Student: The target is an esterase from Bacteroidota.

Target sequence: MLLCALLSGLFFYHKGAQRKSQRHSKEINLDMSFTAKYTVGIGDINYGGHLGNDKALIIFHDARIQFLNNFGLTELNIGESKGIIMVDAQIKYLGQVSLHDELEVDINIEVENTKKFVVNYLVKNAKTHKDVISGTTGMLCFDYTDQKVKQLPETFVNLFE

Starting binder: MDFDMKIEENGDNVQLLFKSPKKPLFIDAYLEDGNVHLLIPQSALKGKFKKEPKPVGGRLEVVFDANDEEEIEEMKEYIMEIAEDFLQ

A model of the two together, with the target as the first chain:
């Protein structure tokens, strides 16, 4: 029994929608903006009371997961059962980060080519509104089942214009 | 409310895409041991639920008996209510 067959009736539940797209619809103006939240824990702080140098990538990773999950995606499936891997990163430390700080991470995505996109991160202190970290991660589309780089799903690329 | 709907199948997994002019919603589904498992963004589920959702990472899992016609109809209504609410 195919799962797609069980779900075939969803088109009936979409009562106003015809199978034909409306030729008068406005151009898509998707709002993919998202602000992740992160609370600085003791595991993030080094002996000197400063954010550990490696912890910016953890903050970025956590925010990237929040972004994807907000729309129903995961790092293992951004469409077509294709995942992503990180292939580069850039980090700028702009301000102090202290234990128990509440951080807000603004995420912006730019598709770079048919296989790669860049995630831009701007991390702010939620109370002071000051920028504390900025950076990027380069992400490749990656199929974990065969361990190969793949083309980004069209449904993913079309989210970003 | 106007939104587009698309179903993508990959093996035993299905990904539903609902898209309004403002934002998308992806819902993953898979069939396992006679049950349909929906994985729904936590941000898309609000208020009371008839079924108890189970946290799975940053998403919520809701399970329906694939052999129970009444549960499958309930599932379809649930999916459409979630999409209509989220895509506003």
């Amino acid at each position: 029994m195919l799962l797609c067959a069980l779900l075939s009736g969803l088109f009936f539940y979409h009562k106003g929608a015809q199978r034909k797209s409306q030729r008068h619809s406005k151009e898509i103006n998707l709002d993919m903006s998202f602000t992740a939240k992160y609370t600085v824990g003791i595991g993030d702080i080094n002996y000197g009371g400063h954010l550990g140098n490696d912890k910016a990538l953890i903050i970025f990773h956590d925010a990237r997961i929040q972004f994807l999950n907000n729309f129903g995606l995961t790092e293992l499936n951004i469409g077509e059962s294709k995942g992503i891997i990180m292939v580069d990163a850039q980090i700028k430390y702009l301000g102090q980060v202290s234990l128990h700080d509440e951080l807000e991470v603004d995420i912006n995505i730019e598709v770079e080519n048919t296989k790669k996109f860049v995630v831009n991160y701007l991390v702010k202190n939620a109370k002071t509104h000051k920028d504390v970290i900025s950076g990027t991660t380069g992400m490749l589309c990656f199929d974990y089942t065969d361990q190969k780089v793949k083309q980004l799903p069209e449904t993913f690329v079309n989210l970003f214009e | 409310m106007d939104f587009d709907m698309k179903i993508e199948e990959n093996g035993d997994n299905v990904q539903l895409l609902f898209k309004s002019p403002k934002k998308p919603l992806f819902i993953d589904a898979y069939l396992e041991d006679g049950n349909v498992h929906l994985l729904i963004p936590q941000s898309a589920l609000k208020g009371k639920f008839k079924k108890e959702p189970k946290p799975v990472g940053g998403r919520l899992e809701v399970v329906f008996d694939a052999n129970d016609e009444e549960e499958i109809e309930e599932m379809k209504e649930y999916i459409m209510e979630i999409a209509e609410d989220f895509l506003q």

All structures and effects on binding here come from computer prediction, not laboratory measurement.

In the first round, is binding preserved, improved or reduced by the binder edits L17I and I79H?

Tutor: Greatly reduced, the prediction says. L17, on strand 2, rests against target T155, and I79, on the helix, against target L10. The variant cannot be placed reliably, so its contacts are unknown. A polar histidine may suit that leucine poorly, though either edit could be responsible. The starting design remains the current lead.

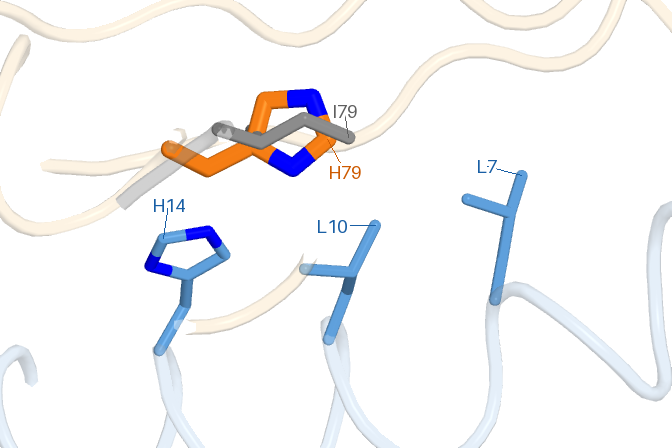
I79H beside target L7, L10 and H14, with the old side chain gray, the new one orange and target residues blue. These views use one predicted model apiece and draw its polar contacts as dashes; only those that persist from model to model count as bonds in the text.

Student: Would N10L with E73W be a step backward?

Tutor: Yes, predicted binding worsens sharply. N10 on strand 1 hydrogen-bonds to target S81, and E73 on the helix to target Y13. Leucine has no polar side-chain group and tryptophan adds much bulk, but with no dependable pose these are only possible causes. Both edits are dropped.

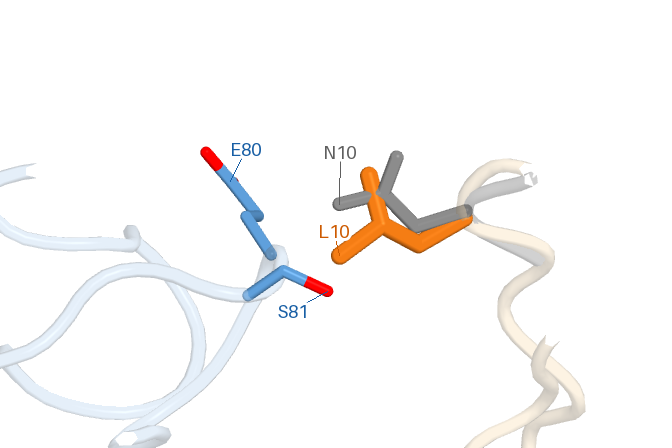
N10L overlaid on the earlier pose, near target E80 and S81.

Student: Would you expect G58A and E73L to destabilise the complex?

Tutor: Yes, it is likely destabilised, so neither stays. The loop residue G58 makes a backbone hydrogen bond to target N69, whereas alanine merely leans on it, and neighbouring R59 loses its bond to the backbone of target G72. L73 still touches target Y13, without a hydrogen bond. The loop may need glycine's flexibility, though that edit is not isolated.

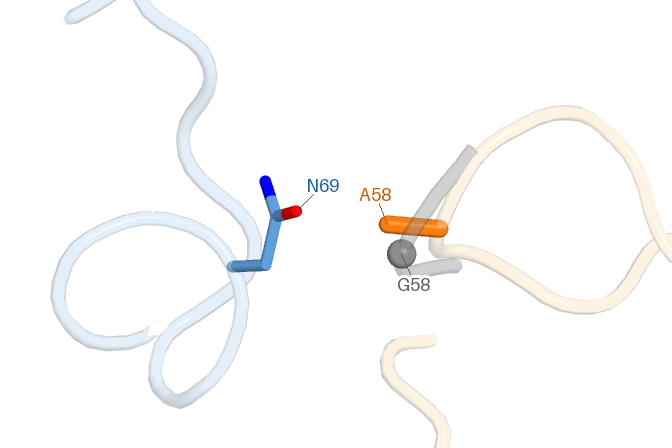
G58A next to target N69.

Student: Do V14F and K23Y do anything to binding at all?

Tutor: Yes, they weaken it severely in the model, and are discarded. V14 on strand 2 nestles among target L3, C4 and L7, while the loop residue K23 only grazes target L30, D31 and F71. No trustworthy arrangement emerges afterwards. Phenylalanine may be too large for the valine's space.

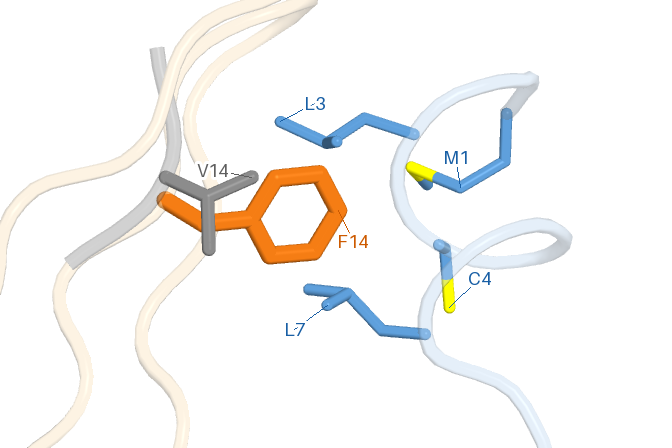
V14F among target M1, L3, C4 and L7.

Student: Do N67Q and F86Y preserve, improve or reduce binding?

Tutor: They reduce predicted binding greatly, leaving no reliable pose. N67, in a loop, has no lasting contact with the target, and F86 on the helix just brushes target N70. The contacts don't explain this result, and the current lead stands.

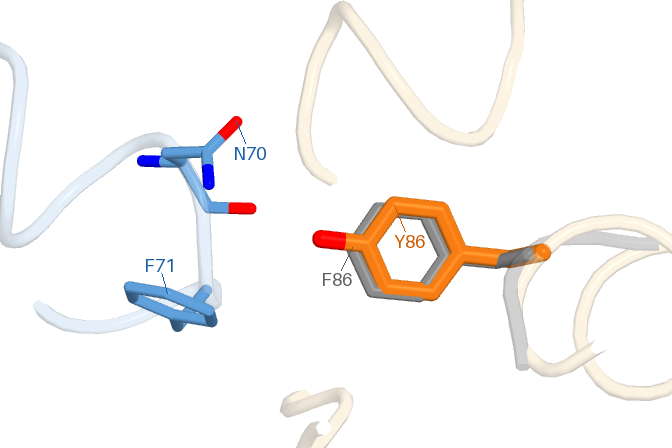
F86Y overlaid on the earlier pose, near target N70 and F71.

Student: Would F3H with Y30F set the binder back?

Tutor: Yes, modelled binding worsens. F3, in a loop, lies against target H14 and bonds to it through the backbone, but histidine hardly reaches it. Position 30 on strand 3 skims target L3 either way. The lost hold on target H14 may outweigh a new contact between binder P21 and target I28. Neither edit is kept.

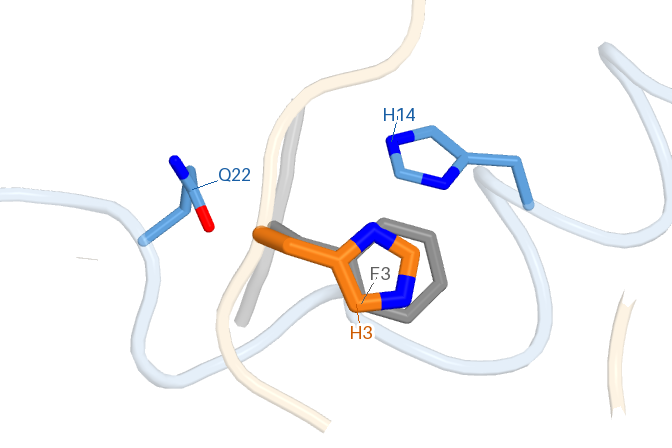
F3H with target H14 and Q22.

Student: Should L16M and E73M make the complex less stable?

Tutor: No, predicted stability stays about the same. Position 16 on strand 2 shifts from target L10 to target L7, which binder K76 now also touches. M73 gives up the bond to target Y13 and finds no steady partner, suggesting that bond is dispensable. The current lead is unchanged.

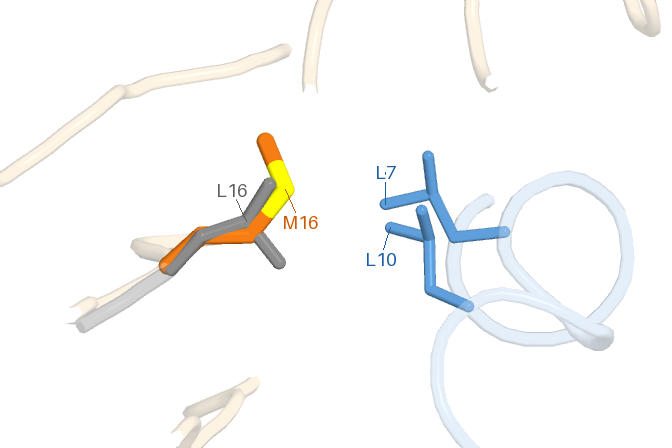
L16M with target L7 and L10.

Student: Do L17F and L31V make any difference to binding?

Tutor: Yes, they are predicted to strengthen it. F17 keeps the contact with target T155 and extends to target L159, plausibly because the ring covers more of that helix. On strand 3, V31 settles against target L3, which leucine only grazed. Binder F26 also gains target T155. The credit cannot be divided, and both edits enter the current lead.

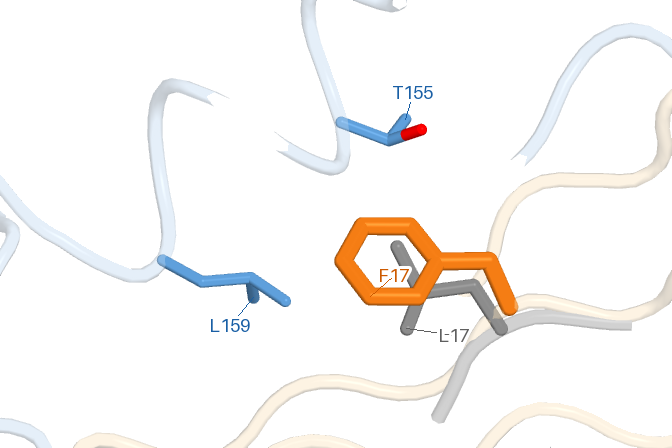
L17F beside target T155 and L159.

Student: Is binding preserved, improved or reduced following E8L and K22D?

Tutor: Reduced, by prediction, so both are left behind. On strand 1, L8 removes a negative charge near target E80 but only brushes target T155. In the loop, D22 retains the backbone pairing with target D31, and binder F3 picks up a backbone bond to target H14. Putting an aspartate near another may cost more than these changes return.

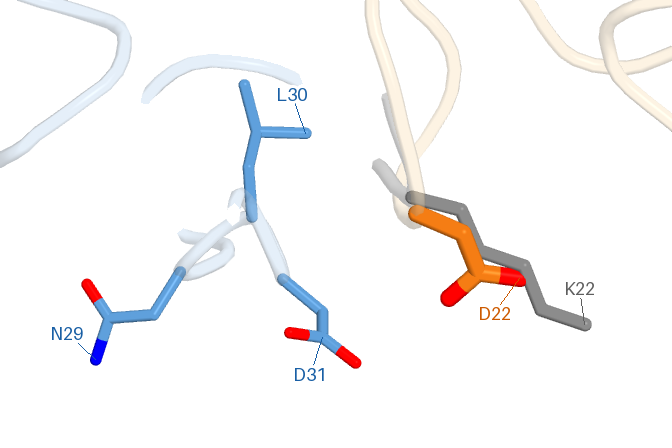
K22D alongside target N29, L30 and D31.

Student: Would E8D and A29F be a step backward?

Tutor: Yes, a long one for expected binding, and the variant has no convincing placement. Aspartate keeps the negative charge that E8 holds near target E80. A29 on strand 3 scarcely meets target L3, and a large ring there might crowd the interface or the binder's own fold. The current lead stays.

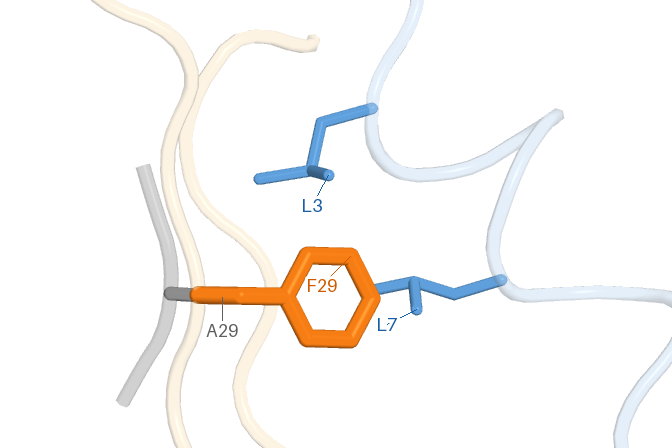
A29F overlaid on the earlier pose, near target L3 and L7.

Student: Would you expect I7E with V31L to destabilise the complex?

Tutor: Yes, the model suggests so, and neither is retained. E7 on strand 1 contacts target C4, which isoleucine only skimmed, but brings charge to a greasy patch. Restoring L31 loosens the packing against target L3, and binder N10 stops resting on target S81. This fits a preference for valine at 31 without proving it.

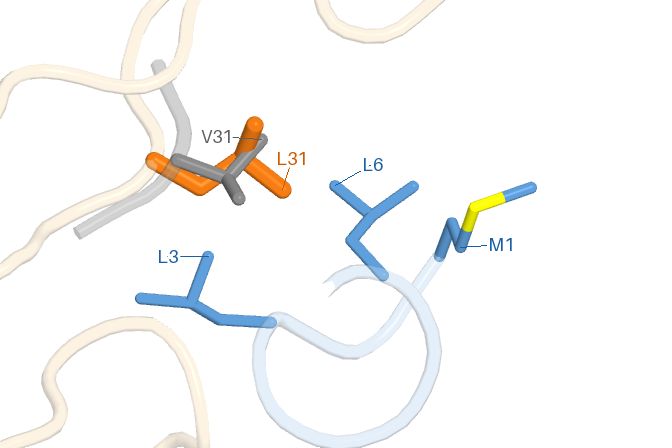
V31L near target M1, L3 and L6.

Student: Do L16K and K76R affect binding at all?

Tutor: Yes, computed binding weakens drastically, with no credible pose. L16 lies against target L10, while K76 on the helix bonds to the backbone of target L6 and touches target L10 and Y13. Methionine at 16 seems tolerated, so burying a charge there is a reasonable suspect, although arginine may contribute. Both are dropped.

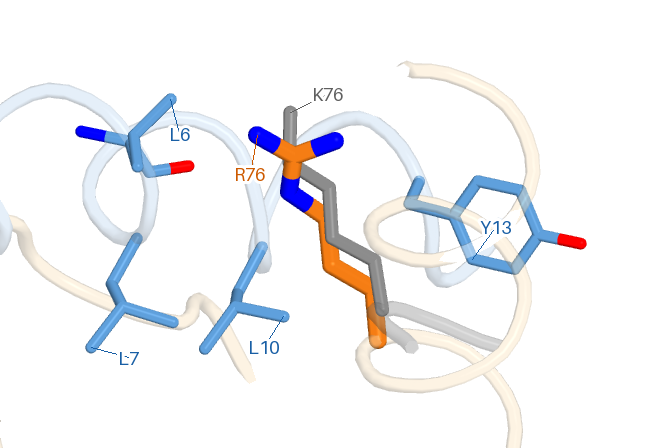
K76R overlaid on the earlier pose, with target L6, L7, L10 and Y13.

Student: How does binding fare in the round with F26Y and M80I?

Tutor: It is predicted to fall steeply, so the current lead holds. F26 on strand 3 pairs backbones with target F71, and also touches target G72, L73, T155 and L159. M80 on the helix lies against target L10 and H14. The variant's position is uncertain; either the added hydroxyl or the branched isoleucine could fit poorly.

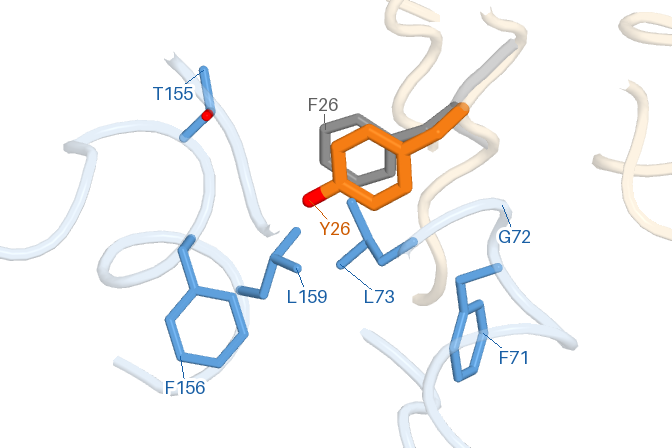
F26Y overlaid on the earlier pose, among target F71, G72, L73, T155 and L159.

Student: Would F26Y be a step backward when paired with M5R?

Tutor: No, this pair is a predicted step forward, and both join the current lead. M5 on strand 1 rests on target L10 and F11. Arginine keeps the latter contact and adds hydrogen bonds to target H14 and the backbone of target L10. Y26 retains the backbone pairing and its neighbours, except target T155.

Elsewhere, binder I7 gains target C4, and binder L16 and F18 gain target F11, while binder F3, L16 and E77 lose their packing with target H14, L10 and Y13 respectively. Arginine's long stem and polar tip plausibly drive the gain, though it is not isolated. Since tyrosine is acceptable here, M80I becomes the likelier cause of the previous round's loss.

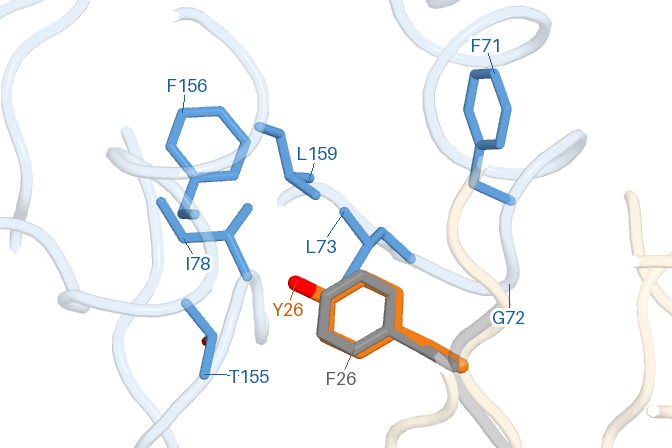
F26Y among target F71, G72, L73, T155 and L159.

Student: Would you expect Y26M and P41Q to unsettle the complex?

Tutor: Yes, it is likely destabilised badly, and no clear pose remains. Y26 and the loop residue P41 both sit against target F71 and G72, with proline also reaching target N70. Losing an aromatic ring and a rigid proline together may undo that fit. Neither edit is carried forward.

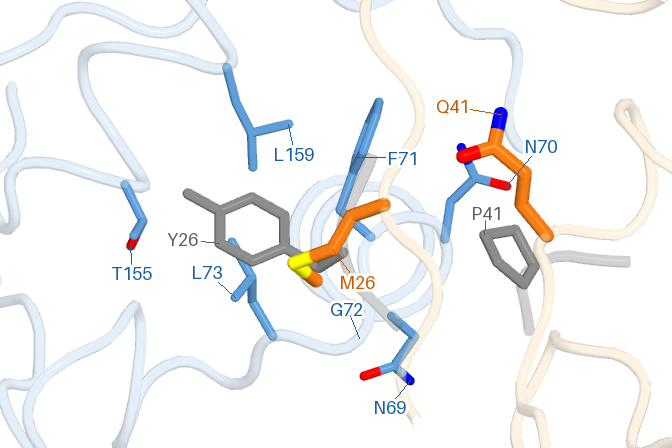
Y26M and P41Q around target N70, F71, G72, L73 and L159.

Student: Do K6E and R59K do anything to binding?

Tutor: Yes, they weaken predicted binding greatly, and are not kept. K6 on strand 1 only grazes target F11 and T155. R59 on strand 6 lies against target N69 and G72, bonding to the latter's backbone. The new contacts cannot be read reliably, but lysine may lack arginine's reach, or the charge reversal may matter.

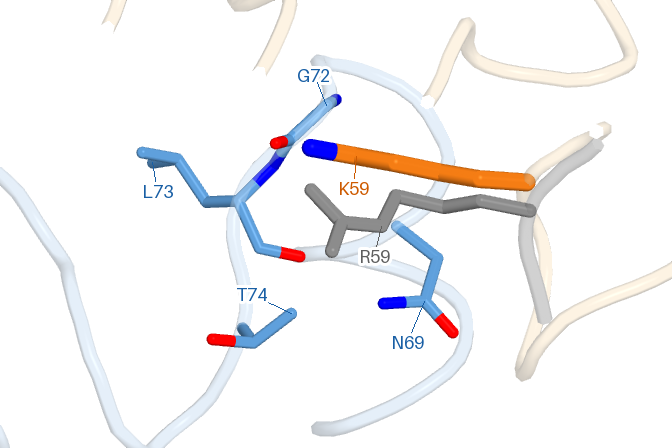
R59K overlaid on the earlier pose, near target N69, G72, L73 and T74.

Student: Which design comes out best overall?

Tutor: The one carrying M5R, L17F, F26Y and L31V. It is predicted to bind far better than the start, with a confidently modelled interface.

Its sequence: MDFDRKIEENGDNVQLFFKSPKKPLYIDAYVEDGNVHLLIPQSALKGKFKKEPKPVGGRLEVVFDANDEEEIEEMKEYIMEIAEDFLQ

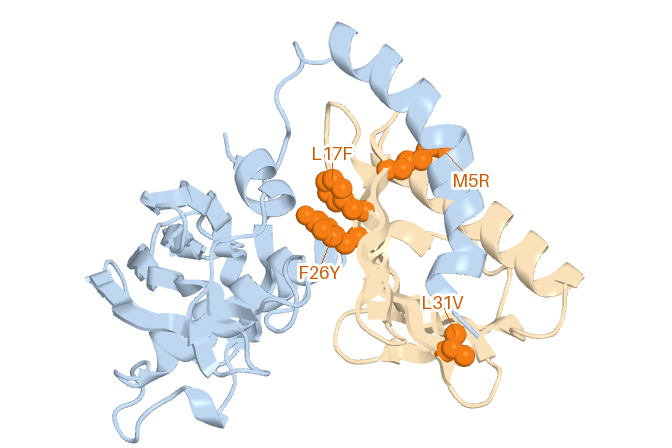
The whole final complex, with the target pale blue, the binder pale orange and side chains that differ from the start as orange spheres.

Student: So what does this target want from a binder?

Tutor: The predictions favor hydrophobic cover for target L3, C4, L7, L10 and F11, supplied by binder I7, L16, F18, I79 and M80, with compact valines at 14 and 31. Binder R5 adds hydrogen bonds at that patch's edge. Around target F71, T155 and L159, they favor aromatic rings at binder positions 17 and 26. Binder P41, G58 and R59 seem worth keeping against target N69 to G72, as do the backbone pairings made by binder K22 and Y26.

Because the edits come in pairs, each warning is tentative. The predictions lean against charge at binder positions 7 and 16, an acid at 22, histidine at 3 or 79, bulky rings at 14 or 29, and isoleucine at 80.